Researcher: The most distinctive residue at this site is a helical arginine of the target, the DNA-binding protein HU-beta from Streptomyces. The binder is an antibody Fv, with each chain numbered sequentially.

Target: MRRMDKTGLIEETVRRAGDGGSGPSAEETERVLDALFGTLEHAGVIAEALRRGEPVTVLGFGTFHAEDSRAVLQPGRALNEYITHDLPPDRP

Starting design: VH: QVQLVQSGAEVKKPGSSVKVSCKASGYTFTRYSINWVRQAPGQGLEWMGRVIPYNGKTDYAEKFKKRVTITADKSTSTAYMELSSLRSEDTAVYYCAREDLYFLGSEYWGQGTLVTVSS VL: EIVLTQSPDFQSVTPKEKVTITCSANSAVEGMYWYQQKPDQSPKLWVHGGSTLASGVPSRFSGSGSGTDFTLTINSLEAEDAATYYCHHNSELPETFGGGTKVEIK

Co-folded model of the target and the binder:
């Protein structure tokens, strides 16, 4: 079973963000991902919000929240519809 | 210009059926869902169901599930809503609306189709 | 099924005064959508995602809230704002609308 790791996530994000012209470097992309998800030394924006009891919602994608002392991702409707192939790939 | 144009008003007798059309233009029909929403006179908006033109999948509100059939014709970029066993309570304006994926909400609505059910 | 409860059902408000409309869901939603509807017209998307104004919506409108409790505010009512406003969720199926809030000029 293939898994996408952090390096793969950076590469695909750079490729996707660069569609149609100028896009971020791998270094810039890594800094944004590190800010969101954190590093070995620093909790990211998502973890800090959850620690404050604040859910983090990305509309359509889902909601991160804390439940009984654990972090949970509740998937959004649009994400579920996309991964079940209810929508065509590569949207304009 | 994105546009949804619906068929004209209809007067129907109880027990009959009505089929309302919704012709889409100005966008790729198969990339967006079509919702059907109705509004009885002086009342609020009521979601009836939707169709995904890409694969023909439908979902209906439980209230209408036994009487509604929603379809999409990709070759004509037209969605249809058929409501059977009509009752006077089904008198309403029927709307189609296009639903986007990640910025969900219906920016584009048809002009509405008045269906009057009377004896 | 997520039930949306709007309040108030009706407001008659003096021009230039503030209008506040609330929408409460019986369970959390990903975001809230607001529609403006005038007589004999189709609904118009007014606010999406709880707080983002649709194109062409005057800045006197604002949307706020998250989870279960959402608010649409008109800071200074204009005559053209007289309409019925509906909240709407599409976080799961079935989609549902609030019962509507009719706003009139006093």
């Amino acid at each position: 079973m293939r898994r996408m790791d952090k390096t793969g996530l950076i590469e695909e994000t750079v490729r996707r963000a660069g569609d149609g012209g100028s896009g971020p470097s791998a270094e810039e992309t890594e800094r944004v991902l590190d800010a969101l998800f954190g590093t070995l030394e620093h909790a990211g924006v998502i973890a800090e919000a959850l620690r404050r009891g604040e859910p983090v919602t990305v509309l359509g994608f889902g909601t991160f929240h804390a439940e009984d002392s654990r972090a949970v991702l509740q998937p959004g409707r649009a994400l579920n519809e996309y991964i079940t192939h209810d929508l065509p790939p590569d949207r304009p | 210009q994105v546009q949804l144009v619906q068929s004209g008003a209809e007067v129907k007798k109880p027990g009959s059926s009505v089929k309302v059309s919704c012709k889409a233009s100005g966008y790729t029909f198969t990339r967006y869902s079509i919702n059907w929403v109705r509004q009885a006179p002086g009342q609020g908006l009521e979601w009836m169901g939707r169709v995904i033109p890409y694969n023909g999948k439908t979902d209906y509100a439980e209230k209408f599930k036994k009487r509604v059939t929603i379809t999409a014709d990709k070759s004509t970029s037209t969605a249809y809503m058929e409501l059977s066993s009509l009752r006077s309570e089904d008198t309403a304006v029927y709307y189609c609306a296009r639903e986007d994926l990640y910025f969900l909400g219906s920016e584009y609505w048809g002009q509405g189709t008045l269906v009057t059910v009377s004896s | 099924e997520i039930v949306l409860t709007q309040s108030p059902d009706f407001q008659s408000v003096t021009p230039k005064e503030k209008v506040t409309i609330t929408c409460s869901a019986n369970s959390a939603v990903e975001g809230m959508y607001w529609y403006q509807q005038k007589p004999d017209q189709s609904p118009k998307l007014w606010v999406h995602g709880g707080s983002t104004l649709a194109s062409g919506v005057p800045s006197r409108f604002s949307g706020s809230g998250s989870g279960t409790d959402f608010t649409l505010t008109i800071n200074s009512l204009e005559a053209e704002d007289a309409a019925t406003y509906y909240c709407h969720h599409n976080s799961e199926l079935p989609e549902t609308f609030g019962g509507g809030t009719k706003v009139e000029i006093k």

Modeller: That arginine is R77. In the starting design it forms salt bridges with HC E99 and LC E95, where HC and LC mark the binder's heavy and light chains. Every structure and binding effect here comes from computation rather than measurement.

Researcher: What does HC N55->S do in CDR-H2?

Modeller: Predicted binding is improved, and this variant becomes the reference. Serine keeps the hydrogen bond to target D86 and also packs against it. HC Y54 and HC K57 now rest on D86 too, although the lysine loses its salt bridge there. The shorter side chain probably lets the loop settle closer.

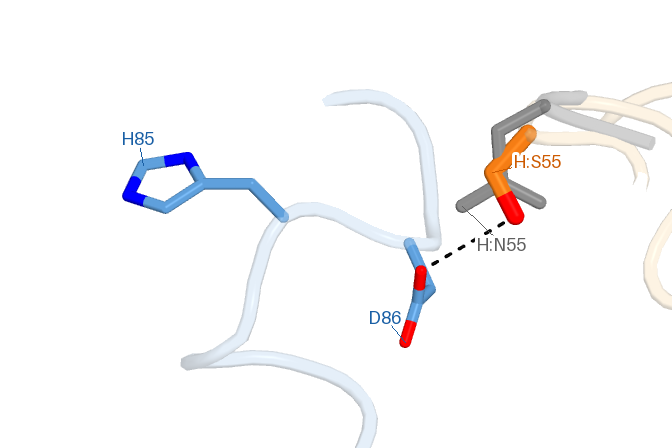
HC N55->S beside target H85 and D86, with the old side chain gray, the new one orange and the target's residues blue. Each close-up shows one of several predicted models, with close polar atoms joined by dashes; the text goes by what most predictions agree on, which may be fewer bonds.

Researcher: How about HC I52->V + HC L101->G + HC Y102->N + LC E95->N?

Modeller: Computed binding goes down sharply, and no reliable bound structure emerges. In the reference, HC I52 packs against target D86, HC L101 and HC Y102 make glancing contacts, and LC E95 pairs with target R77. Losing bulk and a charge together may be too much, but no single substitution can be blamed.

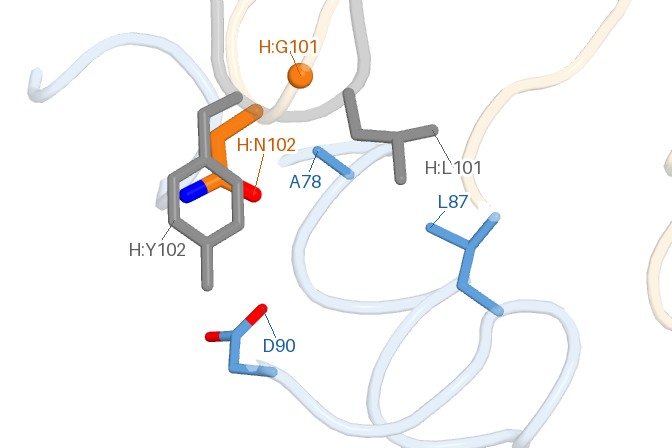
HC Y102->N and HC L101->G, with target A78, L87 and D90.

Researcher: And HC R50->W, in CDR-H2?

Modeller: The modelled interface deteriorates severely, leaving the binder's placement uncertain. HC R50 sits close to the like charge of target R77, but it also forms a salt bridge with target E81. Tryptophan cannot supply that bridge, and its rigid ring may fit poorly among these charges.

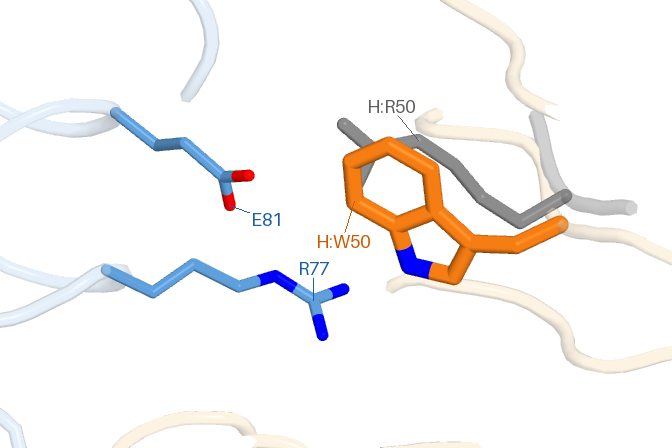
HC R50->W near target R77 and E81.

Researcher: What happens with HC S55->D + LC S91->G?

Modeller: Predicted affinity falls steeply, with no dependable docking. HC S55 hydrogen-bonds to target D86, whereas LC S91 only grazes target R77. Asparagine and serine at HC 55 are both neutral, so an aspartate facing D86 suggests repulsion, though the glycine may contribute.

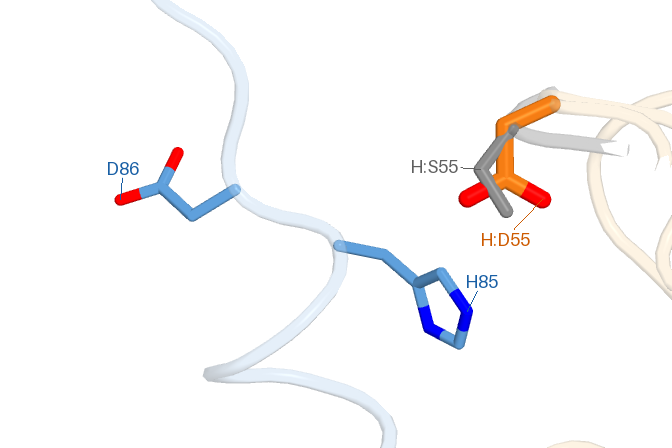
HC S55->D next to target H85 and D86.

Researcher: What about LC E30->Y, in CDR-L1?

Modeller: It underperforms badly in silico, and the complex cannot be modelled with confidence. The glutamate hydrogen-bonds to the target backbone at G60 and R77 and lies against G76. A carboxylate suits exposed backbone NH groups, and a bulky phenol probably cannot reproduce that fit.

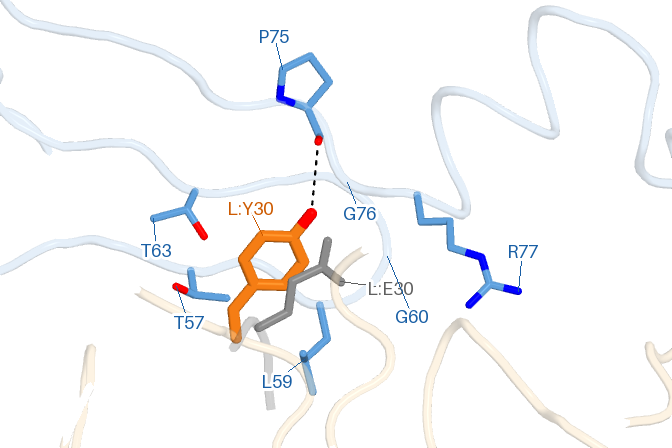
LC E30->Y with target T57, L59, G60, T63, P75, G76 and R77.

Researcher: Back in CDR-H2, how does HC K57->Y fare?

Modeller: Predicted binding is reduced. The lysine packs against target D86, while the tyrosine leans on target H85. HC I52 shifts to H85 as well, and HC S55 loses its hydrogen bond and packing with D86. The ring seems to draw the loop away from the aspartate.

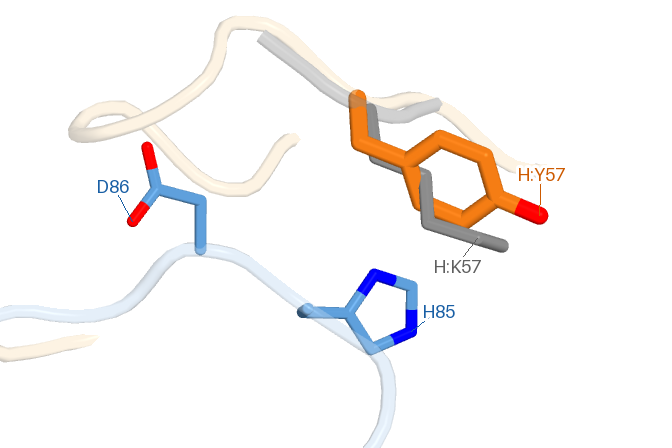
HC K57->Y beside target H85 and D86.

Researcher: And HC Y54->L + LC S91->N?

Modeller: Computed binding drops a long way, and no credible complex results. HC Y54 lies across target D86, L87 and P88, and flat aromatic rings pack well against proline. Leucine probably covers that stretch less well. LC S91 has only a faint contact with target R77, but the two effects cannot be separated.

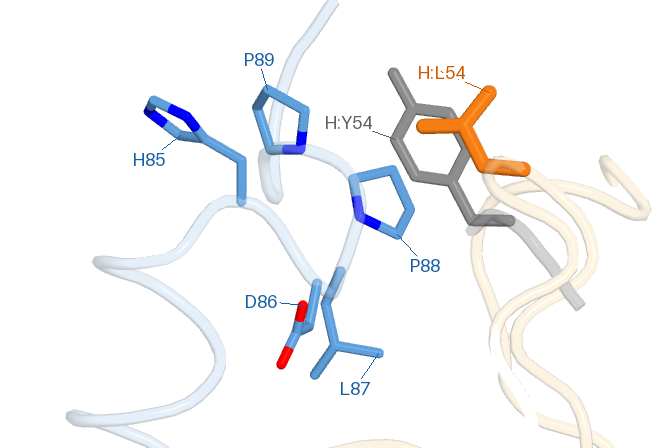
HC Y54->L along target H85 through P89.

Researcher: What comes of HC T30->I + LC S91->Y?

Modeller: The modelled interface deteriorates. HC I30 packs against target P88, which the threonine only brushes, but LC Y91 merely skims target Q74 and R77. Meanwhile LC E30 moves onto target T57, giving up its packing on G76 and its hydrogen bond to the R77 backbone. That disturbance may outweigh the added packing.

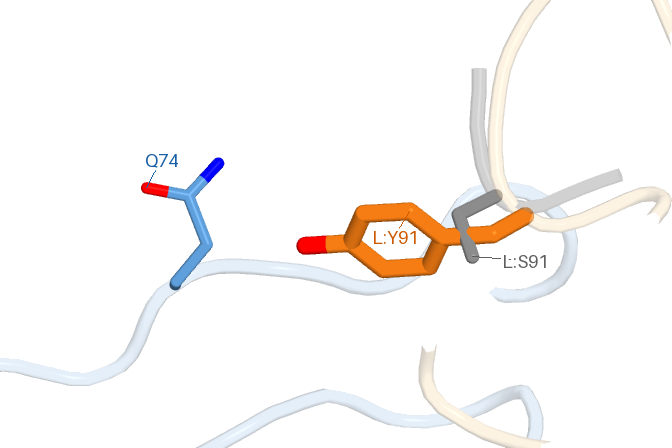
LC S91->Y near target Q74.

Researcher: What does LC N90->I do in CDR-L3?

Modeller: Predicted binding is essentially unchanged, so the reference keeps asparagine. Both residues hydrogen-bond to target R77 through their own backbone, which probably explains why the side chain matters little.

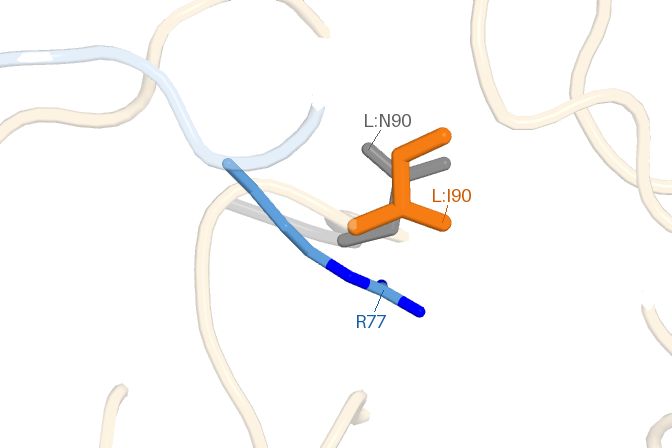
LC N90->I beside target R77.

Researcher: How about HC Y102->W + HC F103->Y + LC G50->S + LC N90->I?

Modeller: This variant outperforms the reference in silico, and all four substitutions carry forward. HC Y102 only grazes target L59 and G60, whereas tryptophan packs against target A78, L79 and Y82, a hydrophobic patch suited to a large ring. HC 103 loses a faint contact with L59, LC 50 makes no lasting contact either way, and LC I90 keeps the backbone bond. The tryptophan is a plausible cause, though this variant does not isolate it.

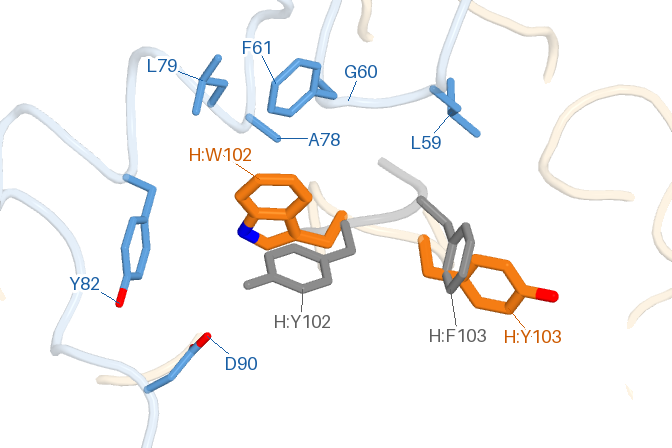
HC Y102->W and HC F103->Y with target L59, G60, F61, A78, L79, Y82 and D90.

Researcher: And LC L93->N, in CDR-L3?

Modeller: Predicted affinity falls. Leucine's packing against target R77 gives way to a hydrogen bond, and LC E95 gains packing on the arginine. However, HC E99 loses its salt bridge to R77, and HC D59 comes close to the like charge of target E81. In this setting, the new bond apparently fails to pay for the rearrangement.

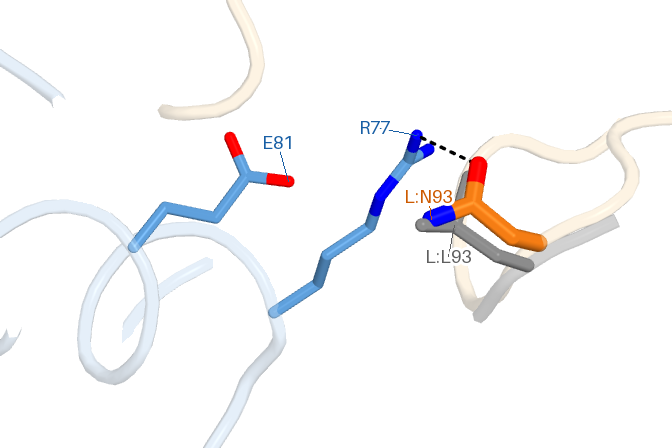
LC L93->N with target R77 and E81.

Researcher: What about HC I52->Y + HC E99->D + LC G49->Y + LC L93->V?

Modeller: Predicted binding is greatly reduced, despite new contacts. HC Y52 keeps the packing on target D86 and adds packing and a hydrogen bond at E81. LC Y49 rests on target L59 and bonds to the G60 backbone, and HC D99 still pairs with R77. But LC V93 loses touch with R77, HC R50 loses its E81 salt bridge, and LC E30 and HC R31 lose their bonds to the target backbone at G60 and P89, respectively. The tyrosines may be displacing better partners.

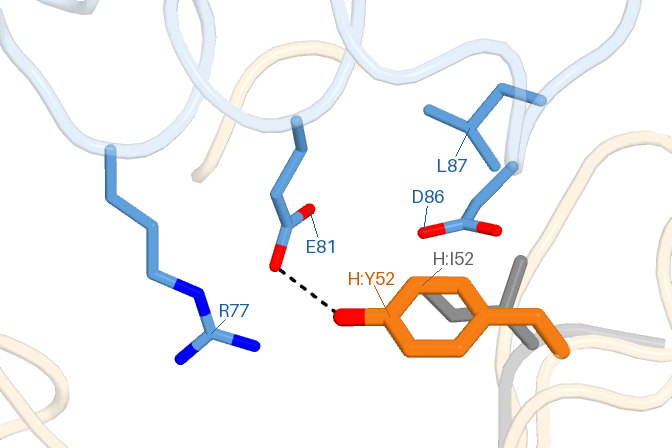
HC I52->Y with target R77, E81, D86 and L87.

Researcher: How does HC L104->G + LC L93->N fare?

Modeller: Computed binding goes up, making this the reference. LC N93 again trades packing for a hydrogen bond to target R77, but now the HC E99 salt bridge survives. New packing joins HC R50 to target R77, HC Y54 to P89 and HC R31 to R91. HC R31 loses a salt bridge to target D90, and LC E30 its bond to the R77 backbone.

Neither residue at HC 104 has a steady target contact, yet the glycine is all that separates this variant from LC L93->N alone. Its effect is presumably indirect, perhaps letting CDR-H3 adjust.

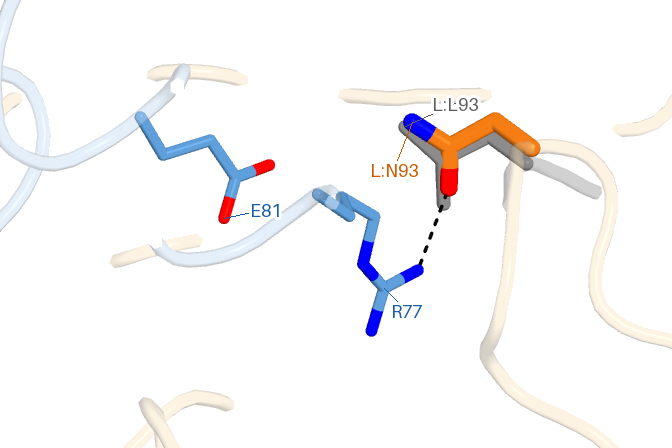
The LC L93->N substitution beside target R77 and E81.

Researcher: What happens with HC K57->R + HC W102->F + LC E30->V + LC E95->W?

Modeller: The modelled interface deteriorates drastically, with no trustworthy arrangement of the partners. All four positions make contacts in the reference. HC K57 now forms a salt bridge with target E81, HC W102 covers the hydrophobic patch, LC E30 bonds to the target's G60 backbone, and LC E95 pairs with R77. Removing both carboxylates while shrinking the ring is plausibly costly, but the individual shares are unknown.

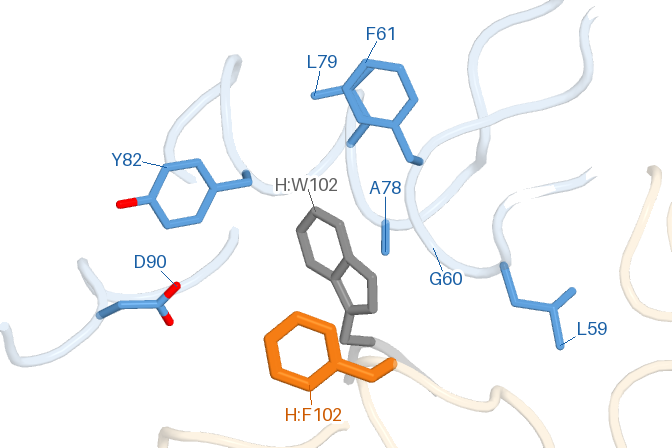
HC W102->F with target L59, G60, F61, A78, L79, Y82 and D90.

Researcher: And HC W102->H on its own?

Modeller: It underperforms in silico. Tryptophan hydrogen-bonds to the backbone of target L59 and packs against G60, F61, A78, L79 and Y82. Histidine only brushes target G60, A78 and L87, and HC Y54 loses its packing on D86. Like the earlier tyrosine, this smaller ring appears unable to fill the patch.

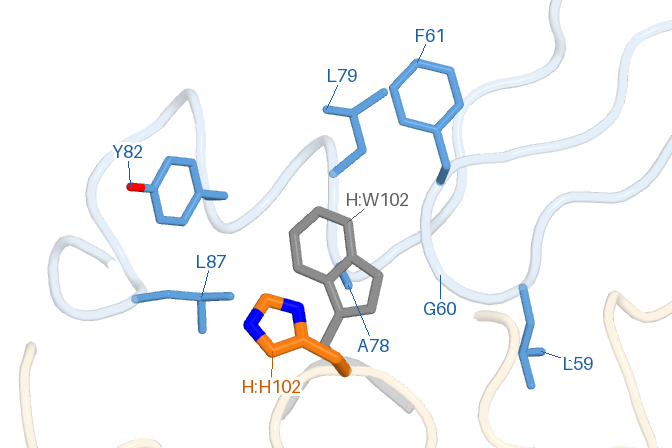
HC W102->H with target L59, G60, F61, A78, L79, Y82 and L87.

Researcher: Which design comes out best overall?

Modeller: The one carrying HC N55->S + HC Y102->W + HC F103->Y + HC L104->G + LC G50->S + LC N90->I + LC L93->N. Its predicted binding is far better than the starting design's, with moderate confidence in the modelled interface.

Final design: VH: QVQLVQSGAEVKKPGSSVKVSCKASGYTFTRYSINWVRQAPGQGLEWMGRVIPYSGKTDYAEKFKKRVTITADKSTSTAYMELSSLRSEDTAVYYCAREDLWYGGSEYWGQGTLVTVSS VL: EIVLTQSPDFQSVTPKEKVTITCSANSAVEGMYWYQQKPDQSPKLWVHGSSTLASGVPSRFSGSGSGTDFTLTINSLEAEDAATYYCHHISENPETFGGGTKVEIK

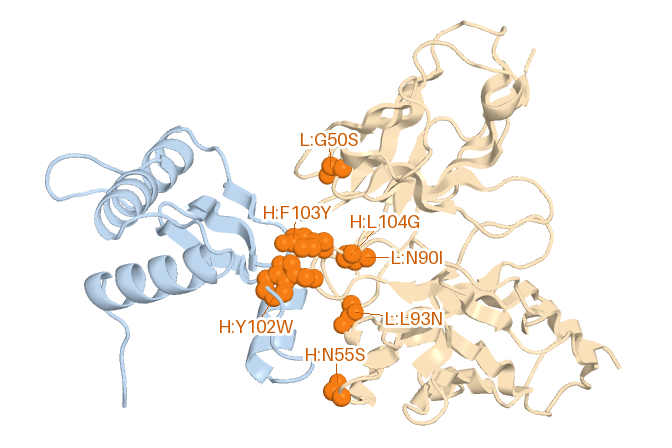
The whole final complex, with the target pale blue, the binder pale orange and side chains that differ from the start as orange spheres.

Researcher: So what does this target want from a binder?

Modeller: The predictions favor carboxylates at HC 99 and LC 95 around target R77, and glutamate at LC 30 against the target backbone near G60. Asparagine at LC 93 is favored when paired with glycine at HC 104. Target E81 suits positive partners, HC R50 and HC K57. The hydrophobic patch around target F61, L79 and Y82 prefers tryptophan at HC 102, while the stretch from D86 to P89 suits a small neutral hydrogen-bonder at HC 55 and, more tentatively, tyrosine at HC 54.

They argue against replacing HC R50, HC K57 or LC E30 with aromatics, shrinking HC W102 and, less certainly, placing an acid opposite target D86. Above all, they disfavor new contacts that come at the cost of established salt bridges and backbone hydrogen bonds.